# A nanobody against an Xre/MbcA/ParS-like antitoxin domain

A tryptophan ends the target chain, placing a large indole ring just after a proline and beside a largely hydrophobic patch of helices. The target is the antitoxin Xre/MbcA/ParS-like toxin-binding domain-containing protein of *Croceicoccus pelagius*, and the binder is a nanobody. All structures and binding outcomes here are computed, not measured.

Target sequence: MLSANVAIGIRQVTRNFLYSPAELTDRLDLHFNEATVLKLNKLKTRALLSSIVDDLRVIVGDRSVVNWIRASNPSFEGRSAIEVMLGDAHGVERVQRYVKAVAINPW

Starting nanobody: QVQLVESGGGLVQAGGSLRLSCAASGRGFSIVKMGWFRQAQGKEREFVATIFWNVGRTYYTNSVKGRFTISRDDATNTVYLQMNSLKPEDTAIYYCAAMVLLTDPDTGEVPFYDYWGQGTQVTVSS

Backbone model:
């Protein structure tokens, strides 16, 4: 469903597909406590995580999204992206900016 | 470890065409994107073209749009650069680049790494 983004424009509609909390839980393989901490019912959080999921599908492919989000990552000082998202103020935004930059920049 | 091997360079007259190839080989990796850079004598290496592996999305530097086409063969981990309407200004060493996701079973790390080929000379005479 694209209702919130249809009013903004066609680029926003195709870019801002919003996964439900259940879909995000499945695609990121979230544990129940992780889903609670992330507050998946909040629209802003859903939008950021949906952006992350879609961009990761471009970068690493569907089958590697979960592995990427949980692996130790030098770009996050050795933490995983999920650890950053759960532990840092604005951690979800930080991960979203990083993933977006990789997904849209030619190099 | 990932190795990139370019081929297809050479000497061609202006207006001519060349096709570059670059094969990625190794173990424990998957390709995020592959691309081509070039470095003319006395200049900095510059971006030419990129292809995102999973979805096939492409980007080109402005000076090659409409003349160069990047493509891939997923089965062989090979990227191609079809260069048409070549100009003397396209003369350069062309480098293949790959951004890959390495899987390390011992540490669990999944970092992005850039690998570079040795380069292949393209010379366009007027």
């Amino acid at each position: 469903m694209l209702s919130a983004n249809v009013a903004i424009g066609i680029r926003q509609v195709t870019r801002n597909f919003l996964y439900s909390p259940a879909e995000l839980t499945d695609r990121l393989d979230l544990h129940f406590n992780e889903a609670t901490v992330l507050k998946l019912n909040k629209l802003k959080t859903r939008a950021l995580l949906s952006s992350i999921v879609d961009d990761l599908r471009v970068i690493v492919g569907d089958r590697s999204v979960v592995n990427w989000i949980r692996a130790s990552n030098p770009s996050f000082e050795g933490r995983s992206a999920i650890e950053v998202m759960l532990g840092d103020a604005h951690g979800v935004e930080r991960v979203q900016r990083y993933v977006k930059a990789v997904a849209i920049n030619p190099w | 470890q990932v190795q990139l091997v370019e081929s297809g360079g050479g000497l061609v007259q202006a207006g001519g065409s060349l096709r570059l190839s670059c094969a990625a080989s190794g173990r424990g990796f998957s390709i995020v994107k592959m691309g081509w850079f070039r470095q003319a004598q006395g200049k900095e290496r510059e971006f030419v073209a990129t292809i995102f592996w999973n979805v096939g999305r492409t980007y080109y530097t402005n000076s090659v749009k409409g003349r160069f086409t990047i493509s891939r063969d997923d089965a062989t981990n090979t990227v191609y650069l079809q260069m048409n309407s070549l100009k003397p200004e396209d003369t350069a060493i062309y480098y293949c680049a790959a951004m890959v996701l390495l899987t390390d079973p011992d540490t669990g790390e999944v970092p992005f790494y850039d690998y570079w080929g040795q380069g292949t000379q393209v010379t366009v005479s007027s």

Numbering runs sequentially along each chain, without an antibody scheme. In the starting model, binder K33, F37, T50, A97, M99 and D114 surround that tryptophan, target W107. The binder's CDR2 loop reaches target V58, I59 and A103 through P106, while CDR3 covers the helical patch and the target loop from A71 to P74.

Every substitution is in the binder. Each mutant is built on and compared with the current lead, initially the starting design.

## G28N+E109Q+Y113I

Binder E109, in CDR3, rests against target S72, while G28 in CDR1 and Y113 in CDR3 make no lasting contact. The combination is computed to be favorable and becomes the current lead.

Q109 lies against target A71, N28 and I113 stay off the target, and binder R57 loses a hydrogen bond to the target A103 backbone. A neutral amide may suit this uncharged loop better than a carboxylate, but no single substitution can be credited.

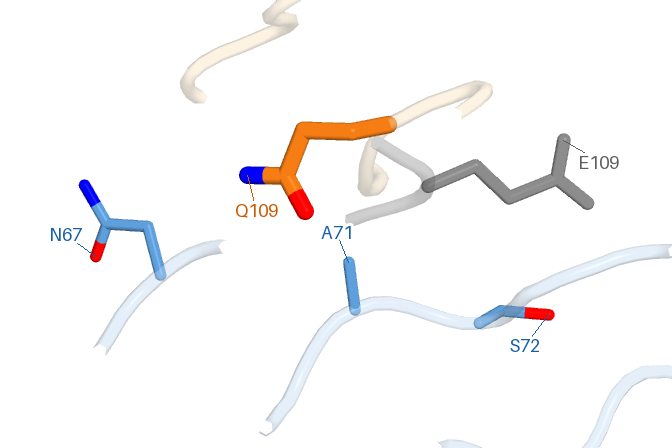
E109Q near target N67, A71 and S72, with the old side chain in gray, the new one in orange and target residues in blue. These views use one predicted model apiece and draw its polar contacts as dashes; the discussion ignores those that don't recur across predictions.

## L102E

Binder L102, in CDR3, has no persistent contact with the target. Changing it to glutamate is computed to be neutral, so the current lead stays.

E102 is equally uninvolved, although binder Q109 picks up contact with target P74. A side chain outside the interface can probably take a charge at little cost.

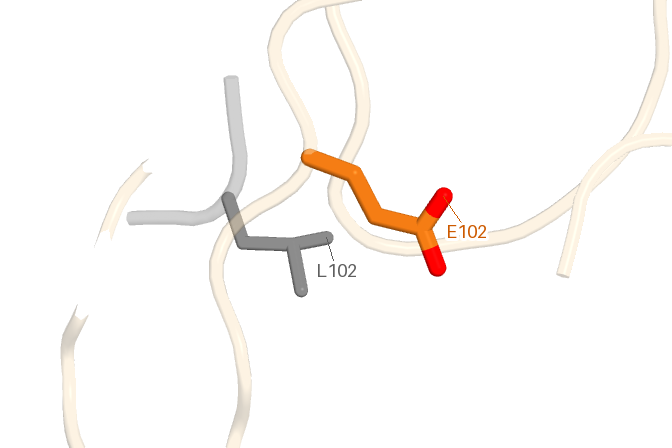
L102E, with no target residue close enough to be drawn.

## G35S+F52Y+Y59L

Binder G35, in CDR1, grazes target W107. In CDR2, F52 leans on target A103 and Y59 on target P106. This mutant is computed to be strongly unfavorable.

S35 presses on target W107, and Y52 hydrogen-bonds to the backbone of target A103 and N105. However, L59 only brushes target I104, and binder T50 stops packing against target P106 and W107. The new hydrogen bonds apparently cannot offset a disturbed fit around the target's tail.

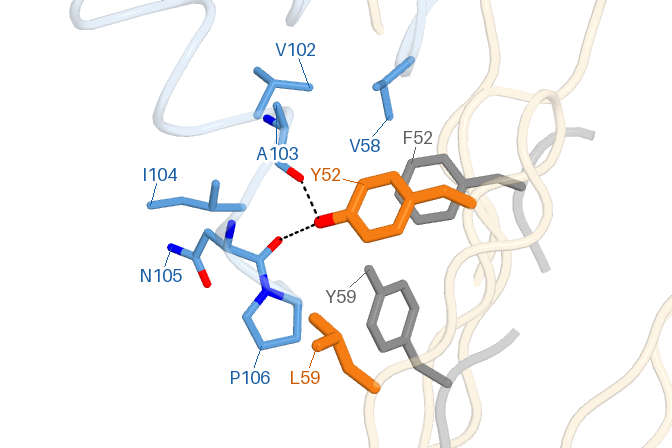
F52Y and Y59L beside target V58 and V102 through P106.

## L101Y

Binder L101, in CDR3, sits against target V60. Tyrosine here is computed to be neither favorable nor unfavorable, and leucine is kept.

Y101 retains that contact and extends to target W68. Either side chain seems able to cover the valine, and the extra reach brings no predicted gain.

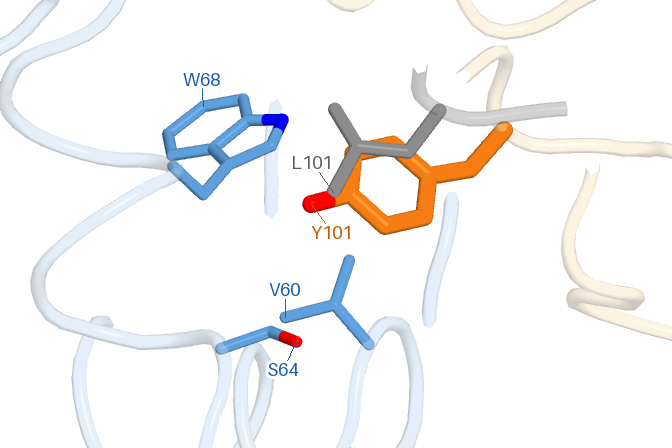
L101Y with target V60, S64 and W68.

## K33L+A97T+P111R

Binder K33, in CDR1, hydrogen-bonds to the backbone of target V102, N105 and P106 and lies along target W107. In CDR3, A97 also touches that tryptophan, while P111 meets target W68 and N73. Together the substitutions are computed to be highly unfavorable.

The complex has no reliable modelled arrangement. Leucine cannot supply lysine's hydrogen bonds, and threonine may crowd the indole, but the individual effects cannot be separated.

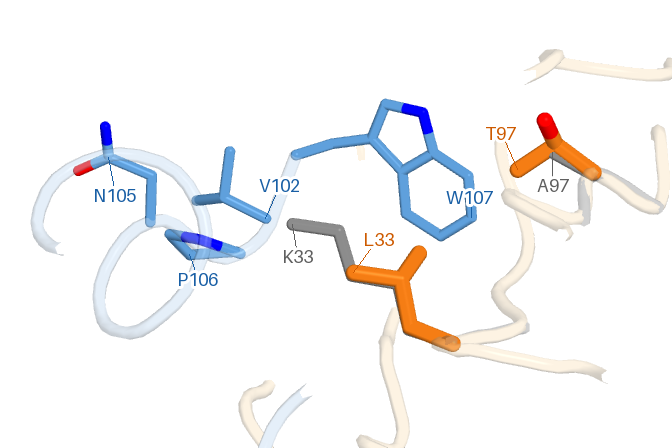
K33L and A97T, laid onto the earlier design's pose, near target V102, N105, P106 and W107.

## I31Y

Binder I31, in CDR1, makes only glancing contact with target I59. The tyrosine mutant is computed to be unfavorable.

Y31 touches the same residue just as lightly, so the contacts do not explain the result.

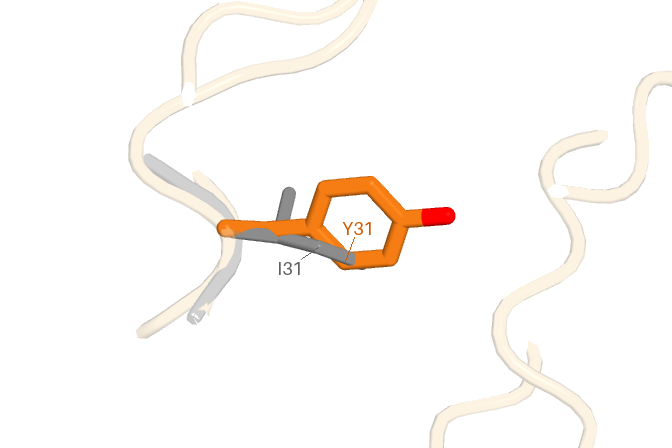
I31Y, with no target residue near enough to appear.

## R57G

Binder R57, in CDR2, skims target V58 and A103. Removing its side chain is computed to be unfavorable.

G57 has no stable contact. Arginine's intermittent reach to the target may be worth more than it appears, and glycine may also loosen the loop.

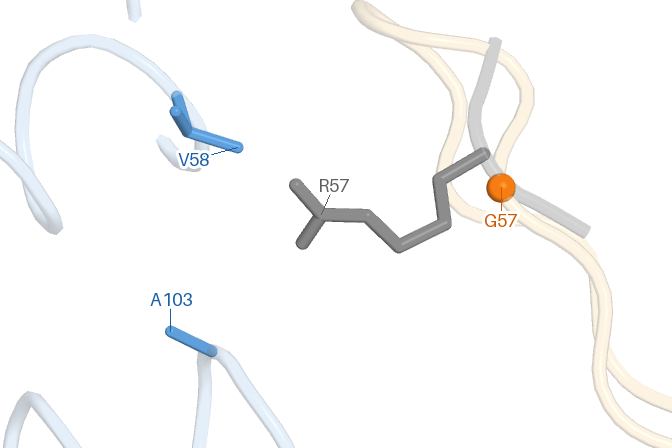
R57G next to target V58 and A103.

## F52Y+R57S+Y59F

Within CDR2, binder F52 rests on target A103, R57 lightly touches target V58 and A103, and Y59 covers target P106. The triple substitution is computed to be unfavorable.

Y52 hydrogen-bonds to the backbone of target V102 and A103, but S57 loses touch with the target and F59 shifts to target A7. Losing the arginine could contribute, as R57G suggests, though the other substitutions may matter too.

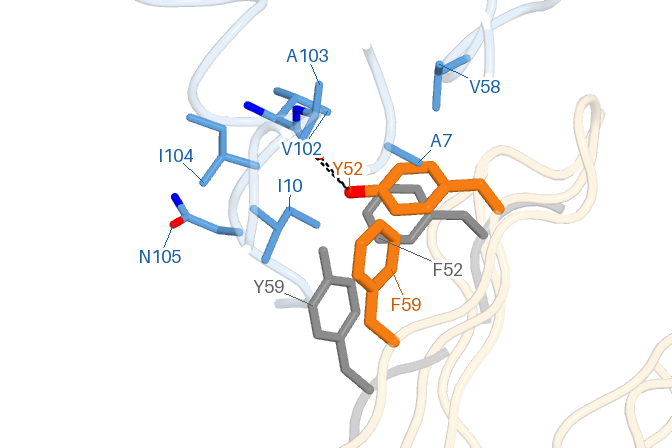
F52Y and Y59F with target A7, I10, V58 and V102 through N105.

## K33W+G35L+L101I

Binder K33 bonds to the backbone of target V102, N105 and P106 and flanks target W107, which binder G35 just reaches. Binder L101 covers target V60. This set is computed to be strongly unfavorable.

No dependable binding pose emerges. A plausible cause is added bulk where the target's tryptophan sits, together with the loss of lysine's amino group.

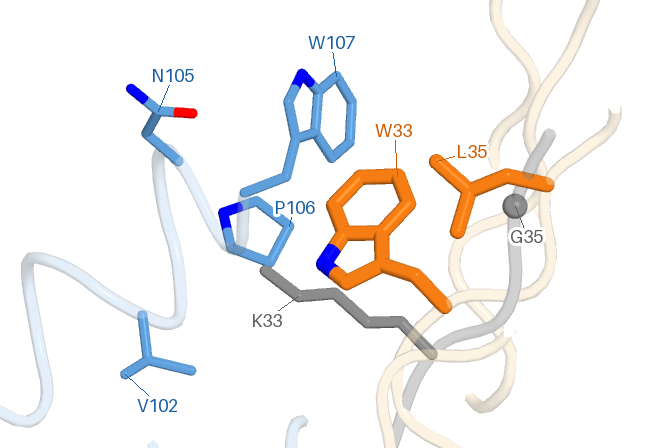
K33W and G35L near target V102, N105, P106 and W107.

## N54R

Binder N54, in CDR2, hydrogen-bonds to the backbone of target V58 and I59. Arginine is computed to be favorable, and this mutant takes over as the current lead.

R54 gives up those bonds and lies across target I59, V60 and G61. Elsewhere, binder Q109 gains contact with target N67 and a hydrogen bond to the target W68 backbone, while binder P111 meets target S72. The longer side chain probably covers the end of this helix more fully than asparagine can.

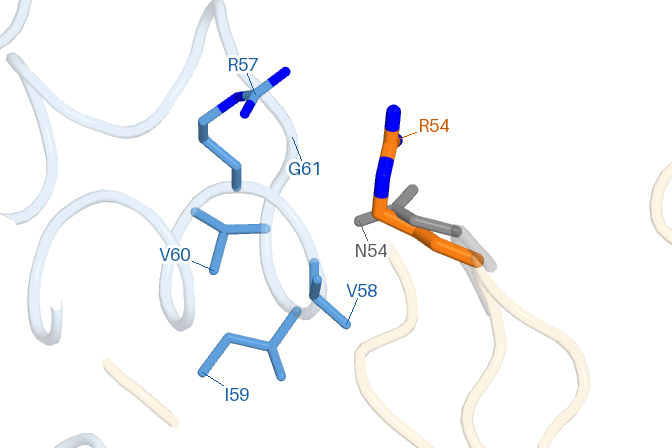
N54R along target R57, V58, I59, V60 and G61.

## K33W

In the current lead, binder K33 hydrogen-bonds to the backbone of target V102 and N105 and packs beside target W107. On its own, tryptophan is computed to be unfavorable by a wide margin.

W33 keeps the bond to target V102 and touches target I104 through W107, but the bond to target N105 disappears. Binder F47 and T50 both lose their hold on target P106. The large ring seems to displace the tail, and it cannot match an ammonium group's ability to serve several backbone carbonyls.

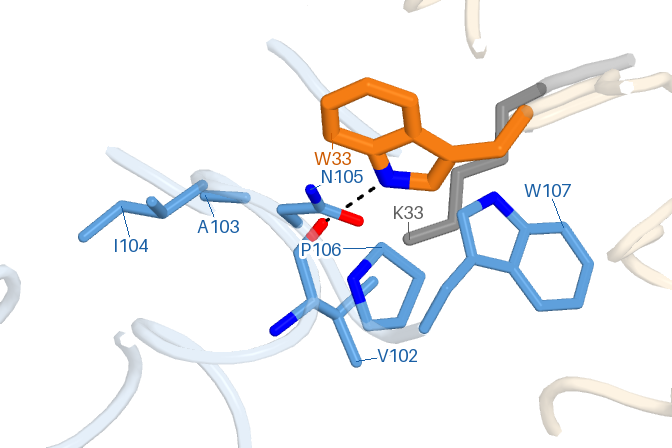
K33W against target V102 through W107.

## F112G

Binder F112, in CDR3, nestles among target I59, V60, W68, Y98 and V102. Replacing it with glycine is computed to be very unfavorable.

G112 makes no lasting contact, and binder Q109 and P111 lose their recently gained interactions. The phenyl ring probably fills this hydrophobic hollow and steadies the neighboring part of CDR3.

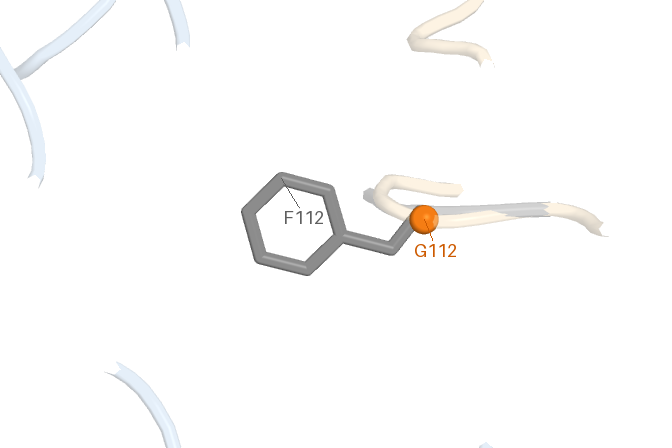
F112G, with the old binder laid onto the new pose and no target residue close enough to be drawn.

## K33F

Binder K33 links the backbone of target V102 and N105 while lying against target W107. Phenylalanine here is computed to be strongly unfavorable.

The model finds no convincing pose. Phenylalanine has no side-chain donor, and taken with the leucine and tryptophan mutants, this suggests that hydrophobic surface cannot replace a slender, charged hydrogen-bond donor.

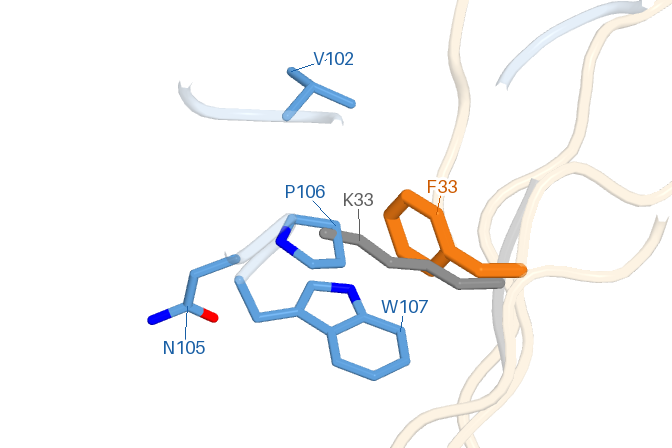
K33F near target V102, N105, P106 and W107.

## T50F

Binder T50, in CDR2, hydrogen-bonds to the target P106 backbone and packs against that proline and target W107. The substitution is computed to be unfavorable, and greatly so.

F50 touches both residues but cannot make the bond. Binder Y59 loses its bond to the target I104 backbone, and binder Q109 releases target N67 and W68, although binder V110 and P111 gain contacts nearby. The site appears to need a compact hydroxyl-bearing residue, with a ring forcing the interface to shift.

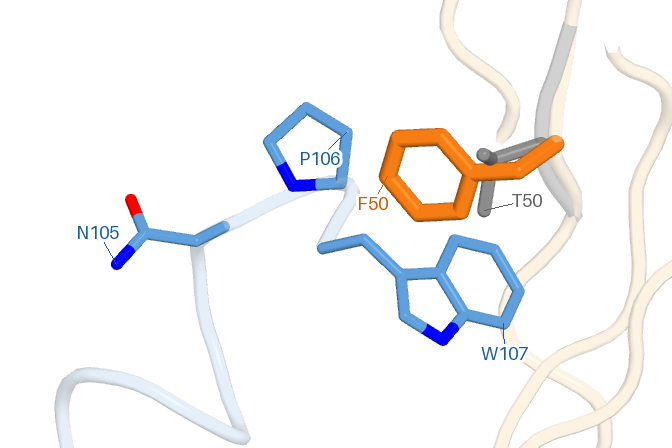
T50F beside target N105, P106 and W107, with the old binder laid onto the new pose.

## G35L+T50Y+A98S

Binder G35 and CDR3 residue A98 lie at the fringe of target W107, while T50 contacts it and bonds to the target P106 backbone. This mutant is computed to be highly unfavorable.

Its placement on the target is uncertain. Tyrosine carries a hydroxyl, but much farther out than threonine does, and both it and leucine may crowd the tail. Blame cannot be assigned to one substitution.

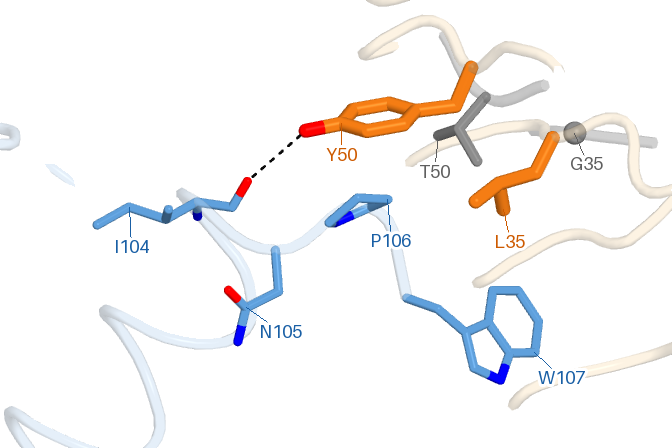
T50Y and G35L near target I104, N105, P106 and W107.

## F52I

Binder F52 now lies over target A103, I104 and N105. Isoleucine is computed to be roughly neutral and is not adopted.

I52 only grazes target V58, I59 and A103, and binder P111 loses contact with target S72. Close aromatic packing at this position therefore seems dispensable.

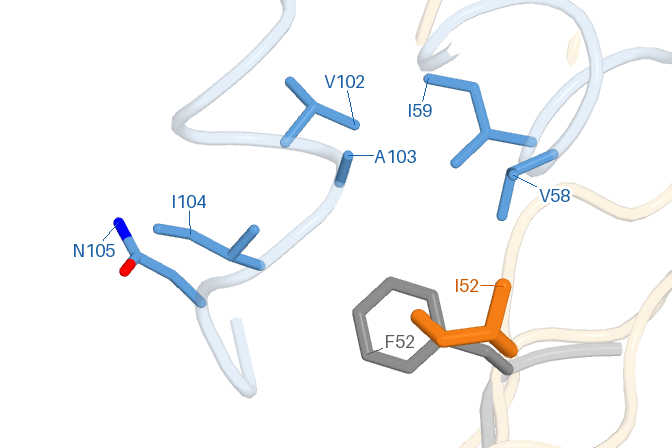
F52I with target V58, I59 and V102 through N105.

## G35S+R54Q+Y59N

Binder G35 borders target W107, and R54 spans target I59, V60 and G61. Binder Y59 covers target P106 and bonds to the target I104 backbone. The three substitutions are computed to be strongly unfavorable.

No trustworthy pose results. Shortening residues 54 and 59 may weaken both CDR2 contacts, while serine may intrude on the tryptophan, but none is tested alone.

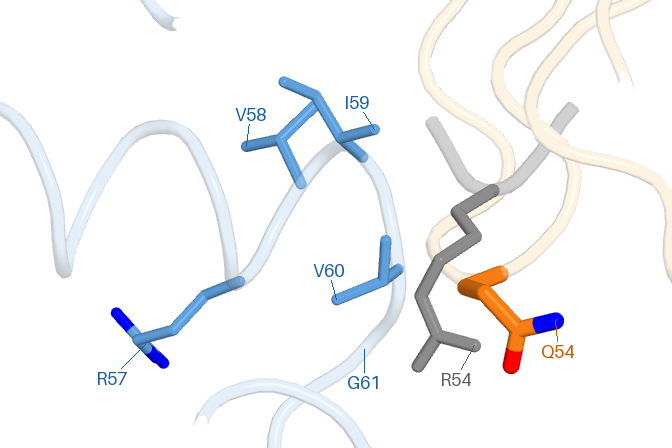
R54Q beside target R57 through G61.

## P111S

Binder P111, in CDR3, packs against target W68, A71, S72 and N73. Serine is computed to be strongly favorable, making this mutant the current lead.

S111 itself only brushes target P74. Binder Q109 leaves target N67 and W68, hydrogen-bonds to target S72, and packs against it and target P74. Removing proline's backbone constraint may let CDR3 settle better along the target loop, so the benefit is probably indirect.

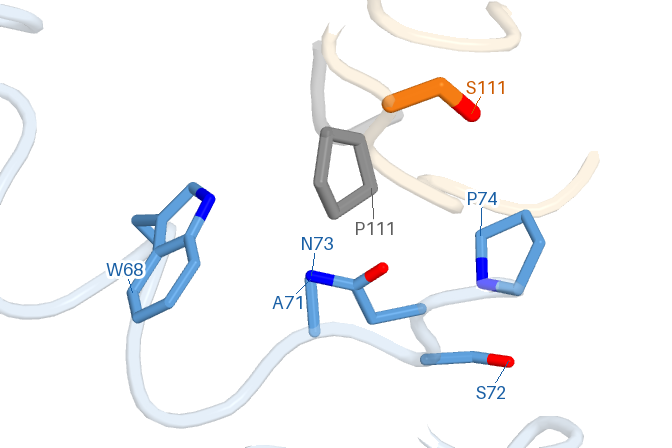
P111S with target W68, A71, S72, N73 and P74.

## F52L

Binder F52 rests against target A103 and I104. Leucine is computed to be neutral, leaving the current lead unchanged.

L52 packs on target V58 instead. As with isoleucine, a smaller hydrophobic side chain seems sufficient.

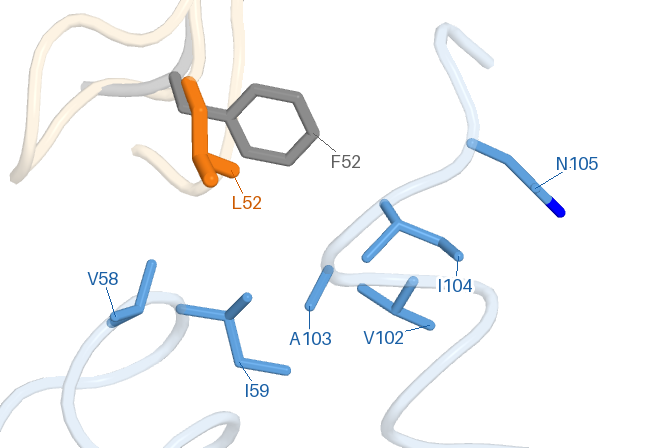
F52L with target V58, I59 and V102 through N105.

## The final design

The best design overall carries G28N+N54R+E109Q+P111S+Y113I. It is computed to be far more favorable than the start, with a confidently modelled interface.

Final nanobody: QVQLVESGGGLVQAGGSLRLSCAASGRNFSIVKMGWFRQAQGKEREFVATIFWRVGRTYYTNSVKGRFTISRDDATNTVYLQMNSLKPEDTAIYYCAAMVLLTDPDTGQVSFIDYWGQGTQVTVSS

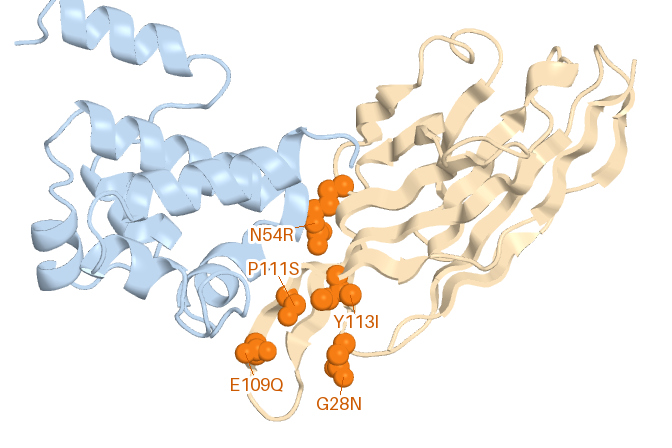
The whole final complex, with the target in pale blue, the binder in pale orange and side chains that differ from the start as orange spheres.

## What this target wants from a binder

Around the target's tail, the predictions favor precise polar contacts: lysine at binder position 33 for the backbone of target V102 and N105, and threonine at 50 for that of target P106. Aromatic replacements fare badly at both. Binder F37, A97 and D114 also hold target W107, while F47 and Y59 cover target P106. Keeping binder G35 and Y59 looks prudent, although they are changed only in combinations.

On the helices, the predictions favor phenylalanine at binder 112 to fill the hollow formed by target I59, V60, W68, Y98 and V102. They prefer arginine at binder 54, which in the final model bonds to the target V60 backbone, and at 57, which bonds to that of target A103. Along the target's A71 to P74 loop, they favor serine over proline at binder 111, with Q109 and the V110 backbone hydrogen-bonding to target S72.

Binder position 52 tolerates leucine or isoleucine, 101 tolerates tyrosine, and 102 accepts glutamate. The predictions argue against tyrosine at binder 31, stripping the side chain from 57 or 112, and above all trading the hydrogen bonds around target W107 for bulk.